# Mutating a minibinder against acylphosphatase

The target is an acylphosphatase from Pseudomonadota: MEPRKTMRVIVEGRVQGVWFRGWTVEAANAHGLDGWVRNLSDGRVEAVFSGPAERVDRMVQACRAGPPAADVKRVSAEPWAEHPGHGFHQRPTV

The starting design is a 66-residue minibinder: GDDFDDDLFDEGFMDEDLNEVSLPRLEREFRRYQRRLRRGRDPRYNRGMLRVLRRKIAAARRRLAQ

A model of the two together, with the target as the first chain:
């Protein structure tokens, strides 16, 4: 049985206004992950990725680069207990 | 005119689902970022945006040709 996990990820840097959320939806779908991504009002991007542990890890690594216009300075990840439901979606800015 | 269009950066365009944005609008935004790059504004950012938009424009043209 392949292990699964859910991780909350915070991305810092020049990560808003650079198509980060759109890129995240495309990349998470390519990895077959459930979850969501949103902008935070303080300039960070927040995401939850849920699925096979290896694929979640690859997605977190991909966030270190992000889309071409991004300048990612830091990616932080922590376990997240709440399952996000099926599919990967953008959520409103908070 | 055209010079003043480039002074207002509006990240709202990048909040949209670019797969659903019309080809004419994608082409207008592409030209806007090209002008910013030619003026030496924020070259890493503007080159990155042009790469994204070039890919989305190519995809939109392919859909229209089908």
């Amino acid at each position: 049985m392949e292990p699964r996990k859910t991780m909350r990820v915070i991305v810092e840097g020049r990560v808003q206004g650079v198509w980060f959320r759109g890129w995240t939806v495309e990349a998470a779908n390519a990895h077959g992950l459930d979850g969501w991504v949103r902008n935070l009002s303080d300039g960070r991007v927040e995401a939850v990725f849920s699925g096979p542990a290896e694929r979640v890890d690859r997605m977190v690594q991909a966030c270190r680069a992000g889309p071409p216009a991004a300048d990612v300075k830091r990616v932080s990840a922590e376990p997240w207990a709440e399952h996000p439901g099926h599919g990967f979606h953008q959520r409103p800015t908070v | 005119g055209d010079d003043f269009d480039d002074d207002l950066f509006d990240e709202g365009f990048m909040d949209e689902d670019l797969n659903e944005v019309s080809l004419p609008r994608l082409e207008r935004e592409f030209r806007r970022y090209q002008r910013r790059l030619r003026r030496g504004r924020d070259p890493r950012y503007n080159r990155g945006m042009l790469r994204v938009l070039r890919r989305k424009i190519a995809a939109a043209r392919r859909r229209l040709a089908q």

Its acidic opening stretch leads into an arginine-rich helical region, and it has no reliable placement on the target. All structures and outcomes here are a model's predictions, plausible but unverified by experiment. Each candidate is built on and compared with the working design, the best so far. Mutations always refer to the binder.

## M49Q

Problem: Would you expect M49Q to destabilise the complex?

Solution: Yes, the complex is likely destabilised. A polar amide replaces a hydrophobic side chain in the binder's second helix. Neither version docks convincingly, so contacts cannot explain the decline.

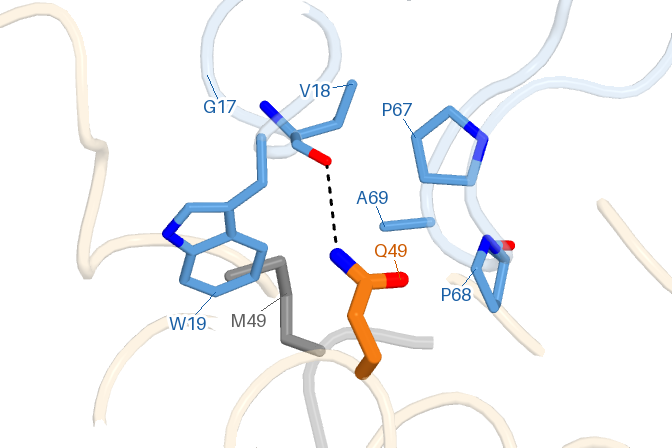
M49Q near target G17, V18, P68 and A69, with the old side chain gray, the new one orange and target residues blue. These views use one predicted model apiece and draw its polar contacts as dashes; a bond that most other predictions lack is treated as absent in the text.

## D17N

Problem: Does D17N help or harm predicted binding?

Solution: It harms it. This loop residue loses its negative charge while keeping roughly its shape. The binder's position stays uncertain, leaving the cause open.

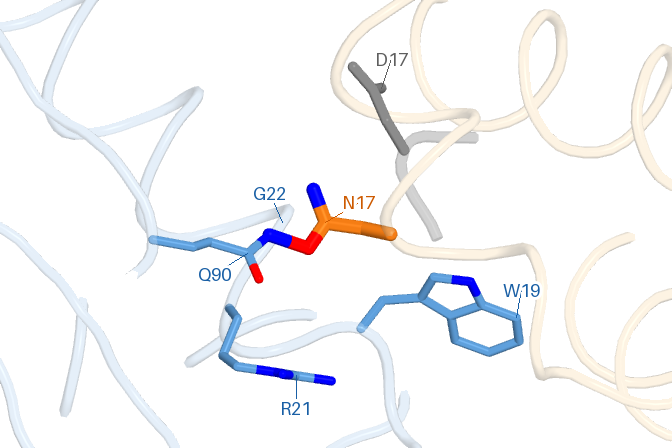
D17N near target W19, R21, G22 and Q90.

## M14Q and D17A

Problem: Is binding lost with M14Q and D17A?

Solution: Yes, predicted binding declines. The loop gives up both a hydrophobic side chain and a charge, but with no settled placement, neither loss can be tied to a contact.

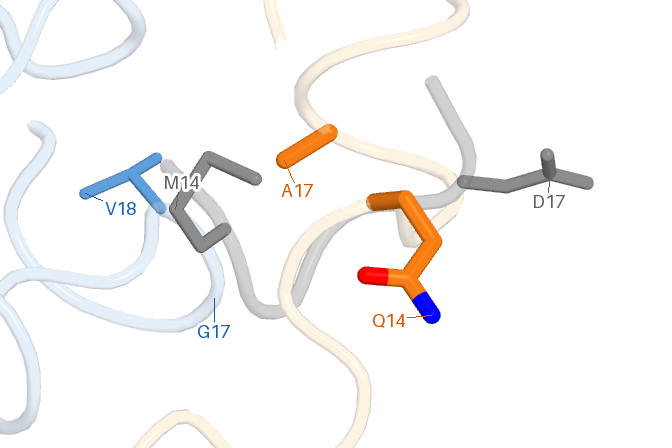
M14Q and D17A near target G17 and V18, with the old binder overlaid on the new pose.

## L18Y

Problem: What is the expected affinity change for L18Y?

Solution: A decrease is predicted. A larger, aromatic side chain enters the loop, and the model still cannot place the binder well enough to show why this costs anything.

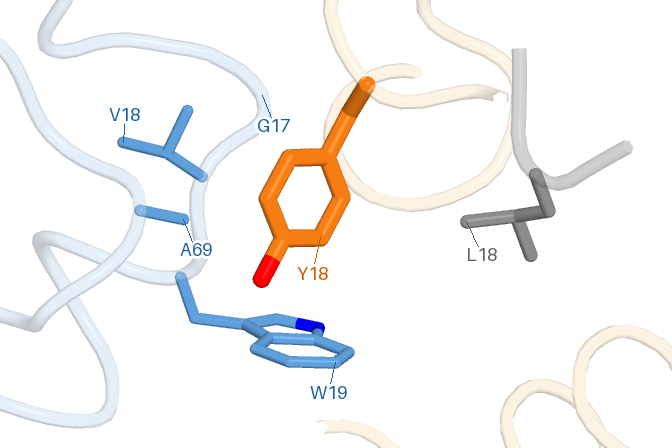
L18Y near target G17, V18, W19 and A69, with the old binder overlaid on the new pose.

## G48M and M49I

Problem: How do G48M and M49I affect the bound state?

Solution: It is predicted to be destabilised. The second helix gains bulk and a branched side chain without finding a dependable fit. The starting design remains the working design.

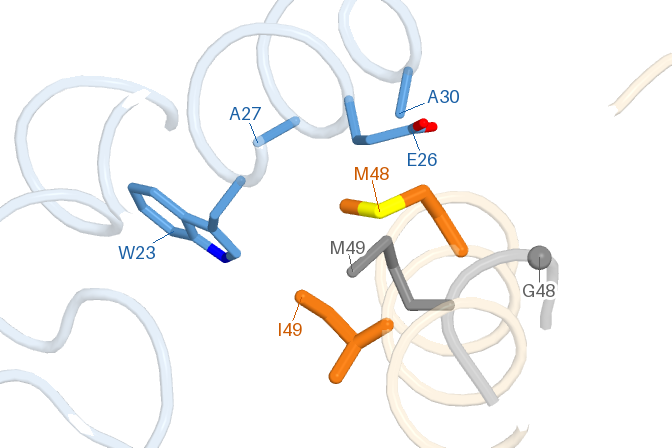
G48M and M49I near target W23, E26, A27 and A30, with the old binder overlaid on the new pose.

## M49Q and R51E

Problem: Would you expect M49Q with R51E to destabilise the complex?

Solution: No, the complex is likely far more stable. The binder now docks in a defined way: Q49 hydrogen-bonds to the backbone of target G17 and rests against A69, while E51 lies against target P68.

M49Q alone was unfavorable, so the gain needs R51E, although R51E is not tested alone. Reversing that charge may ease repulsion within the arginine-rich helix, letting the glutamine's amide reach the target backbone. This pair becomes the working design.

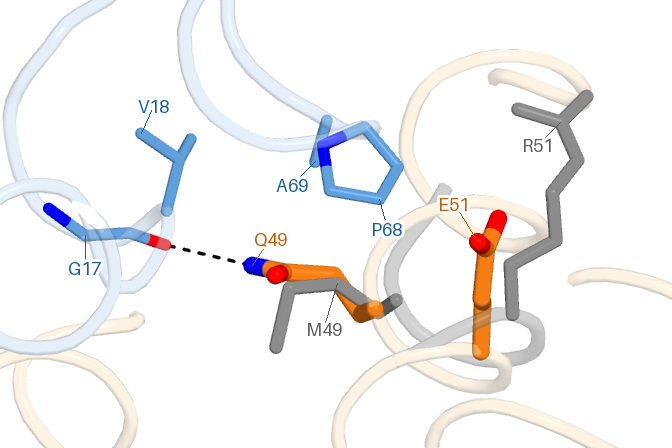
M49Q and R51E near target G17, V18, P68 and A69.

## G48F

Problem: Does G48F help or harm predicted binding?

Solution: It harms it greatly. In the second helix, G48 just grazes target P68 and A69, and with phenylalanine the defined placement disappears. Glycine probably allows a close approach that leaves no room for a ring.

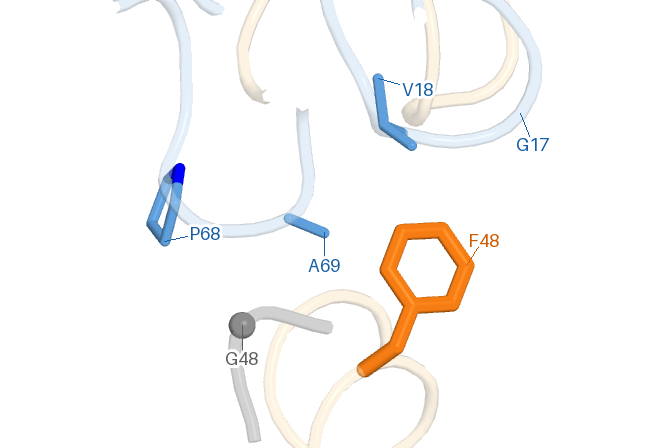
G48F near target G17, V18, P68 and A69, overlaid on the working design's pose.

## D15Y

Problem: Is binding lost with D15Y?

Solution: Yes, predicted binding falls sharply. Loop residue D15 hydrogen-bonds to the backbone of target G17, and its own backbone bonds to target R21. With tyrosine, docking becomes uncertain. Acylphosphatases bind phosphate in this region, so a compact carboxylate plausibly suits it better than a bulky, neutral ring.

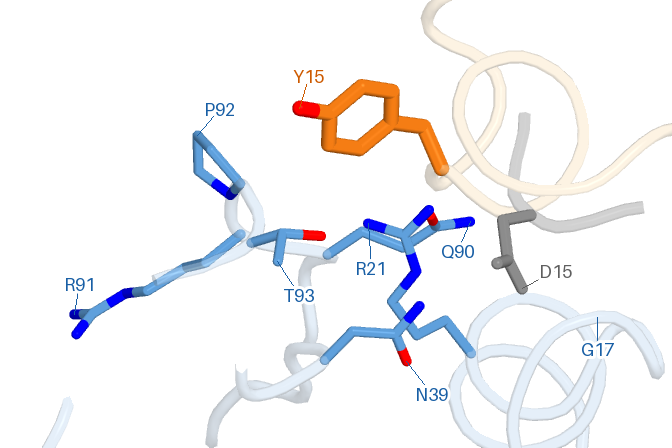
D15Y near target G17, R21 and N39, overlaid on the working design's pose.

## D42Q and G48D

Problem: What is the expected affinity change for D42Q with G48D?

Solution: A large decrease is predicted. Loop residue D42 forms a salt bridge with target R14, which neutral glutamine cannot reproduce, while G48D adds bulk and charge beside target P68 and A69. Either could explain why the binder no longer settles.

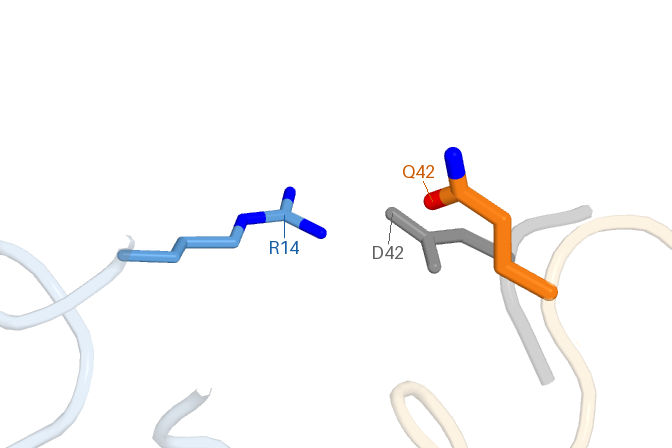
D42Q near target R14, overlaid on the working design's pose.

## L18I and Q49Y

Problem: How do L18I and Q49Y affect the bound state?

Solution: It is predicted to be strongly destabilised, with no reliable placement. L18 leans on target W19, and isoleucine's different branching may fit less well. Tyrosine at 49 removes the amide that bonds to target G17. The two effects cannot be separated.

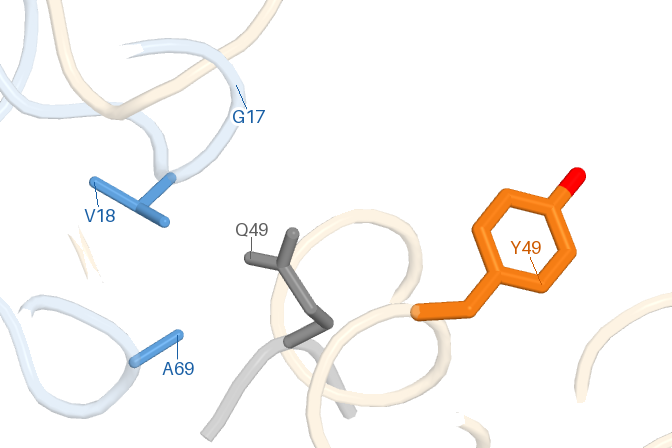
Q49Y near target G17, V18 and A69, overlaid on the working design's pose.

## Y45K and E51Q

Problem: Would you expect Y45K with E51Q to destabilise the complex?

Solution: Yes, it is likely much less stable. Y45, in the second helix, lies against target R14 and V18. Lysine keeps both contacts but brings a positive charge close to R14. Q51 still touches target P68, while binder Q49 loses contact with A69. Repulsion is a plausible cause, though losing the charge at 51 may also matter.

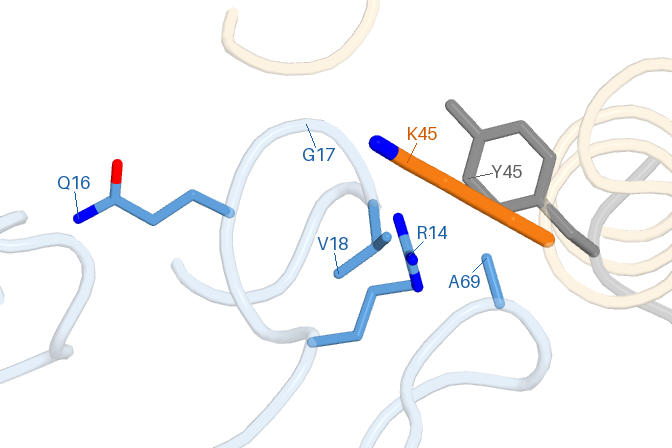
Y45K near target R14, Q16, V18 and A69.

## D15E

Problem: Does D15E help or harm predicted binding?

Solution: It harms it severely. Glutamate keeps the charge and adds just one methylene group, yet the binder loses its defined position. The hydrogen bonds to target G17 and R21 apparently depend on aspartate's exact reach.

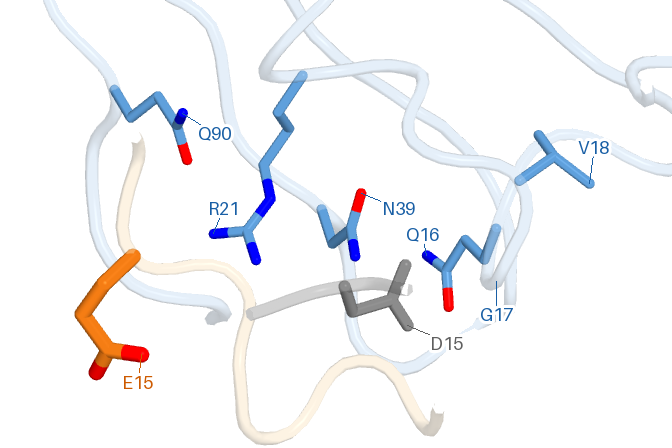
D15E near target G17, R21 and N39, overlaid on the working design's pose.

## A60K

Problem: Is binding lost with A60K?

Solution: No, predicted binding improves. Neither alanine nor lysine at this second-helix position keeps a lasting contact with the target. Elsewhere, binder D15 gains a hydrogen bond to target N39. The effect seems indirect, and the contacts do not show how it arises. A60K joins the working design.

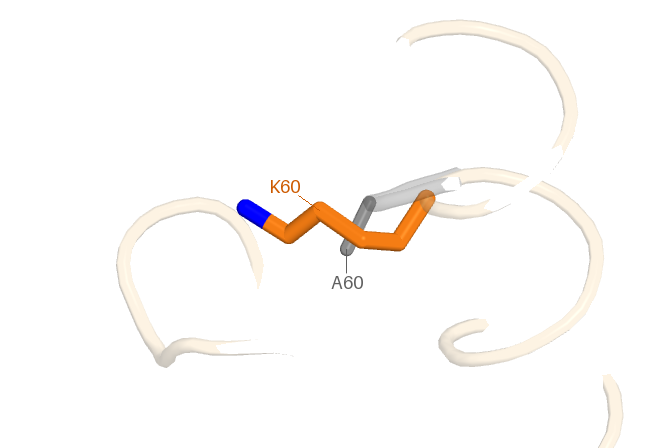
A60K, with no target residue close enough to be drawn.

## G12N and K56F

Problem: What is the expected affinity change for G12N with K56F?

Solution: An increase is predicted. In the second helix, K56 lies against target W19 and forms a salt bridge with E26. Phenylalanine gives up the bridge but keeps the W19 contact, where an aromatic ring may be the better partner. Loop position 12 makes no persistent target contact before or after, but its contribution cannot be excluded. Both mutations are carried forward.

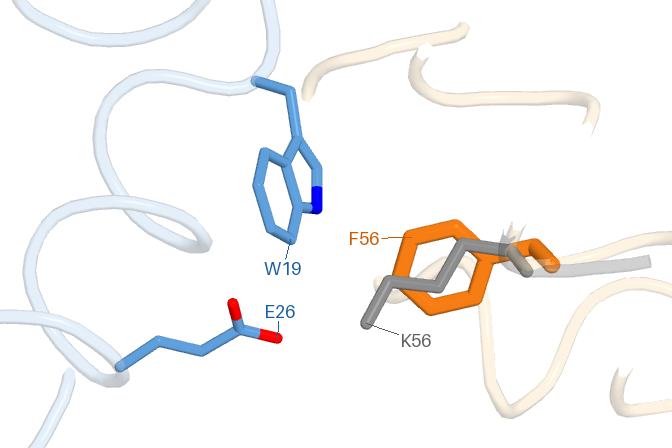
K56F near target W19 and E26.

## G48A and Q49F

Problem: How do G48A and Q49F affect the bound state?

Solution: It is predicted to be greatly destabilised, and docking becomes unreliable. Alanine adds a methyl group beside target P68 and A69, while phenylalanine cannot make Q49's hydrogen bond to target G17. This pair does not reveal whether alanine alone would fit.

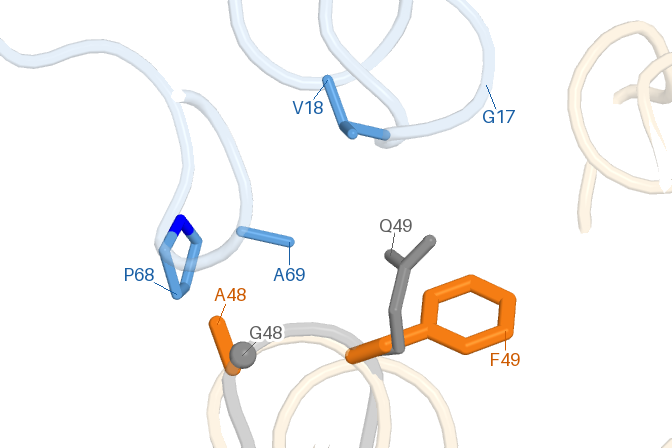
G48A and Q49F near target G17, V18, P68 and A69, overlaid on the working design's pose.

## Y45F

Problem: Would you expect Y45F to destabilise the complex?

Solution: No, stability likely stays about the same. Phenylalanine preserves the contacts with target R14 and V18 and also touches A69, suggesting that the hydroxyl is dispensable. With no clear gain, the working design keeps Y45.

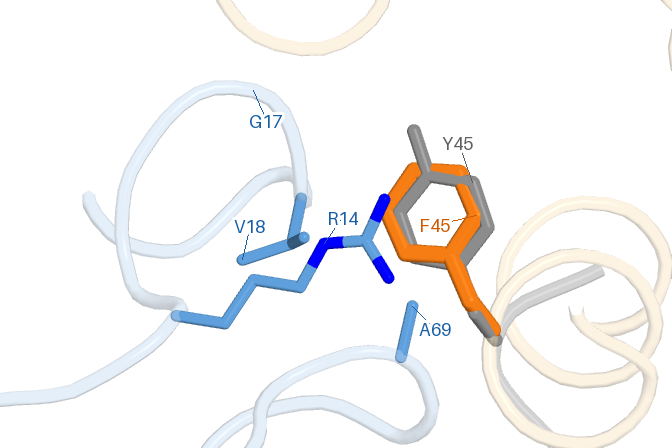
Y45F near target R14, G17, V18 and A69.

## M14E

Problem: Does M14E help or harm predicted binding?

Solution: It harms it considerably. Loop residue M14 nestles against target G17, V18 and W19, whereas the glutamate version has no dependable placement. Shielding a carboxylate from water against this largely nonpolar patch is probably costly.

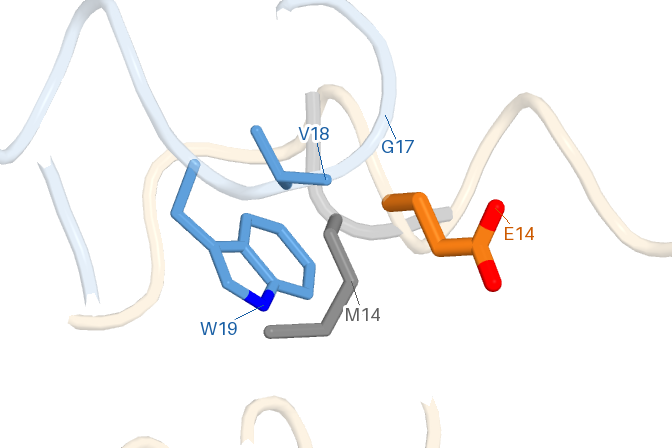
M14E near target G17, V18 and W19.

## D15F and G48M

Problem: Is binding lost with D15F and G48M?

Solution: Yes, predicted binding drops steeply, and the binder sits differently. D15's hydrogen bonds to target G17, R21 and N39 vanish, and F15 finds no stable partner. Position 48 leaves target P68 and A69, its methionine now resting on E26 and A27. These new contacts apparently cannot compensate, and either mutation could drive the shift.

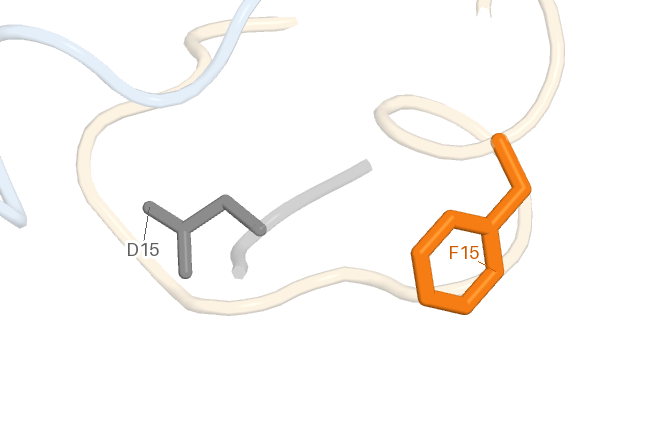
D15F, with the old binder overlaid on the new pose and no target residue close enough to be drawn.

## D15N and F56Y

Problem: What is the expected affinity change for D15N with F56Y?

Solution: A large decrease is predicted. N15 touches and hydrogen-bonds to target R21, but the bonds to G17 and N39 are gone, and binder M14 loses contact with target V18. Y56 still lies against target W19. Losing the carboxylate seems the likelier cause, although F56Y is not tested separately.

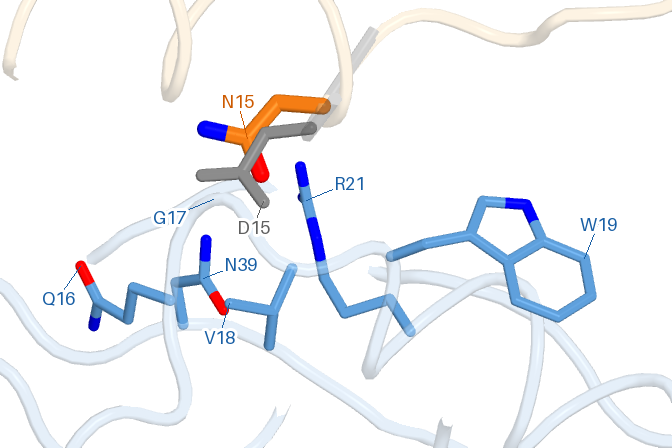
D15N near target G17, V18, R21 and N39.

## The resulting design

The best design carries G12N, M49Q, R51E, K56F and A60K: GDDFDDDLFDENFMDEDLNEVSLPRLEREFRRYQRRLRRGRDPRYNRGQLEVLRRFIAAKRRRLAQ

Its predicted binding is far better than that of the starting design, and its interface is modelled with confidence.

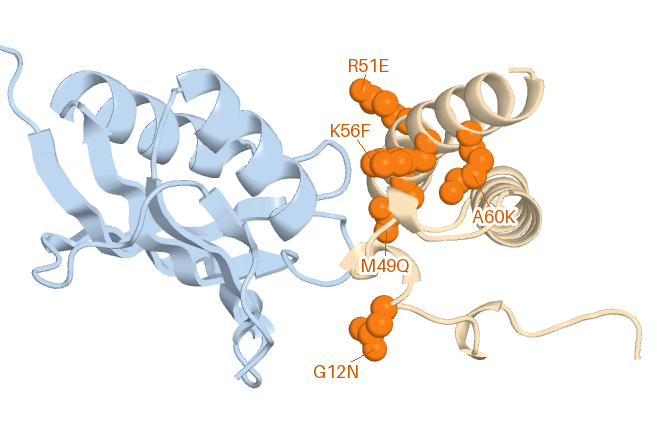
The final complex, with the target pale blue, the binder pale orange and side chains that differ from the start shown as orange spheres.

## What this target wants from a binder

The predictions favor an aspartate at binder position 15, hydrogen-bonded to target G17, R21 and N39. Both length and charge appear to matter, since every replacement tried, alone or paired, fares far worse.

They also favor nonpolar side chains around target W19, supplied by binder M14, L18, V52 and F56. Nearby, either tyrosine or phenylalanine at 45 covers target R14 and V18.

Along the second helix, the favored arrangement has glycine at 48, a glutamine at 49 bonding to the backbone of target G17, and a glutamate at 51 against target P68. Two salt bridges complete the interface, binder D42 with target R14 and binder R55 with target E26, though neither is tested in isolation.

The clearest things to avoid are a charge at 14, any substitute for D15 and a bulky side chain at 48. On the weaker evidence of paired mutations, the predictions also disfavor aromatic residues at 49 and a positive charge beside target R14.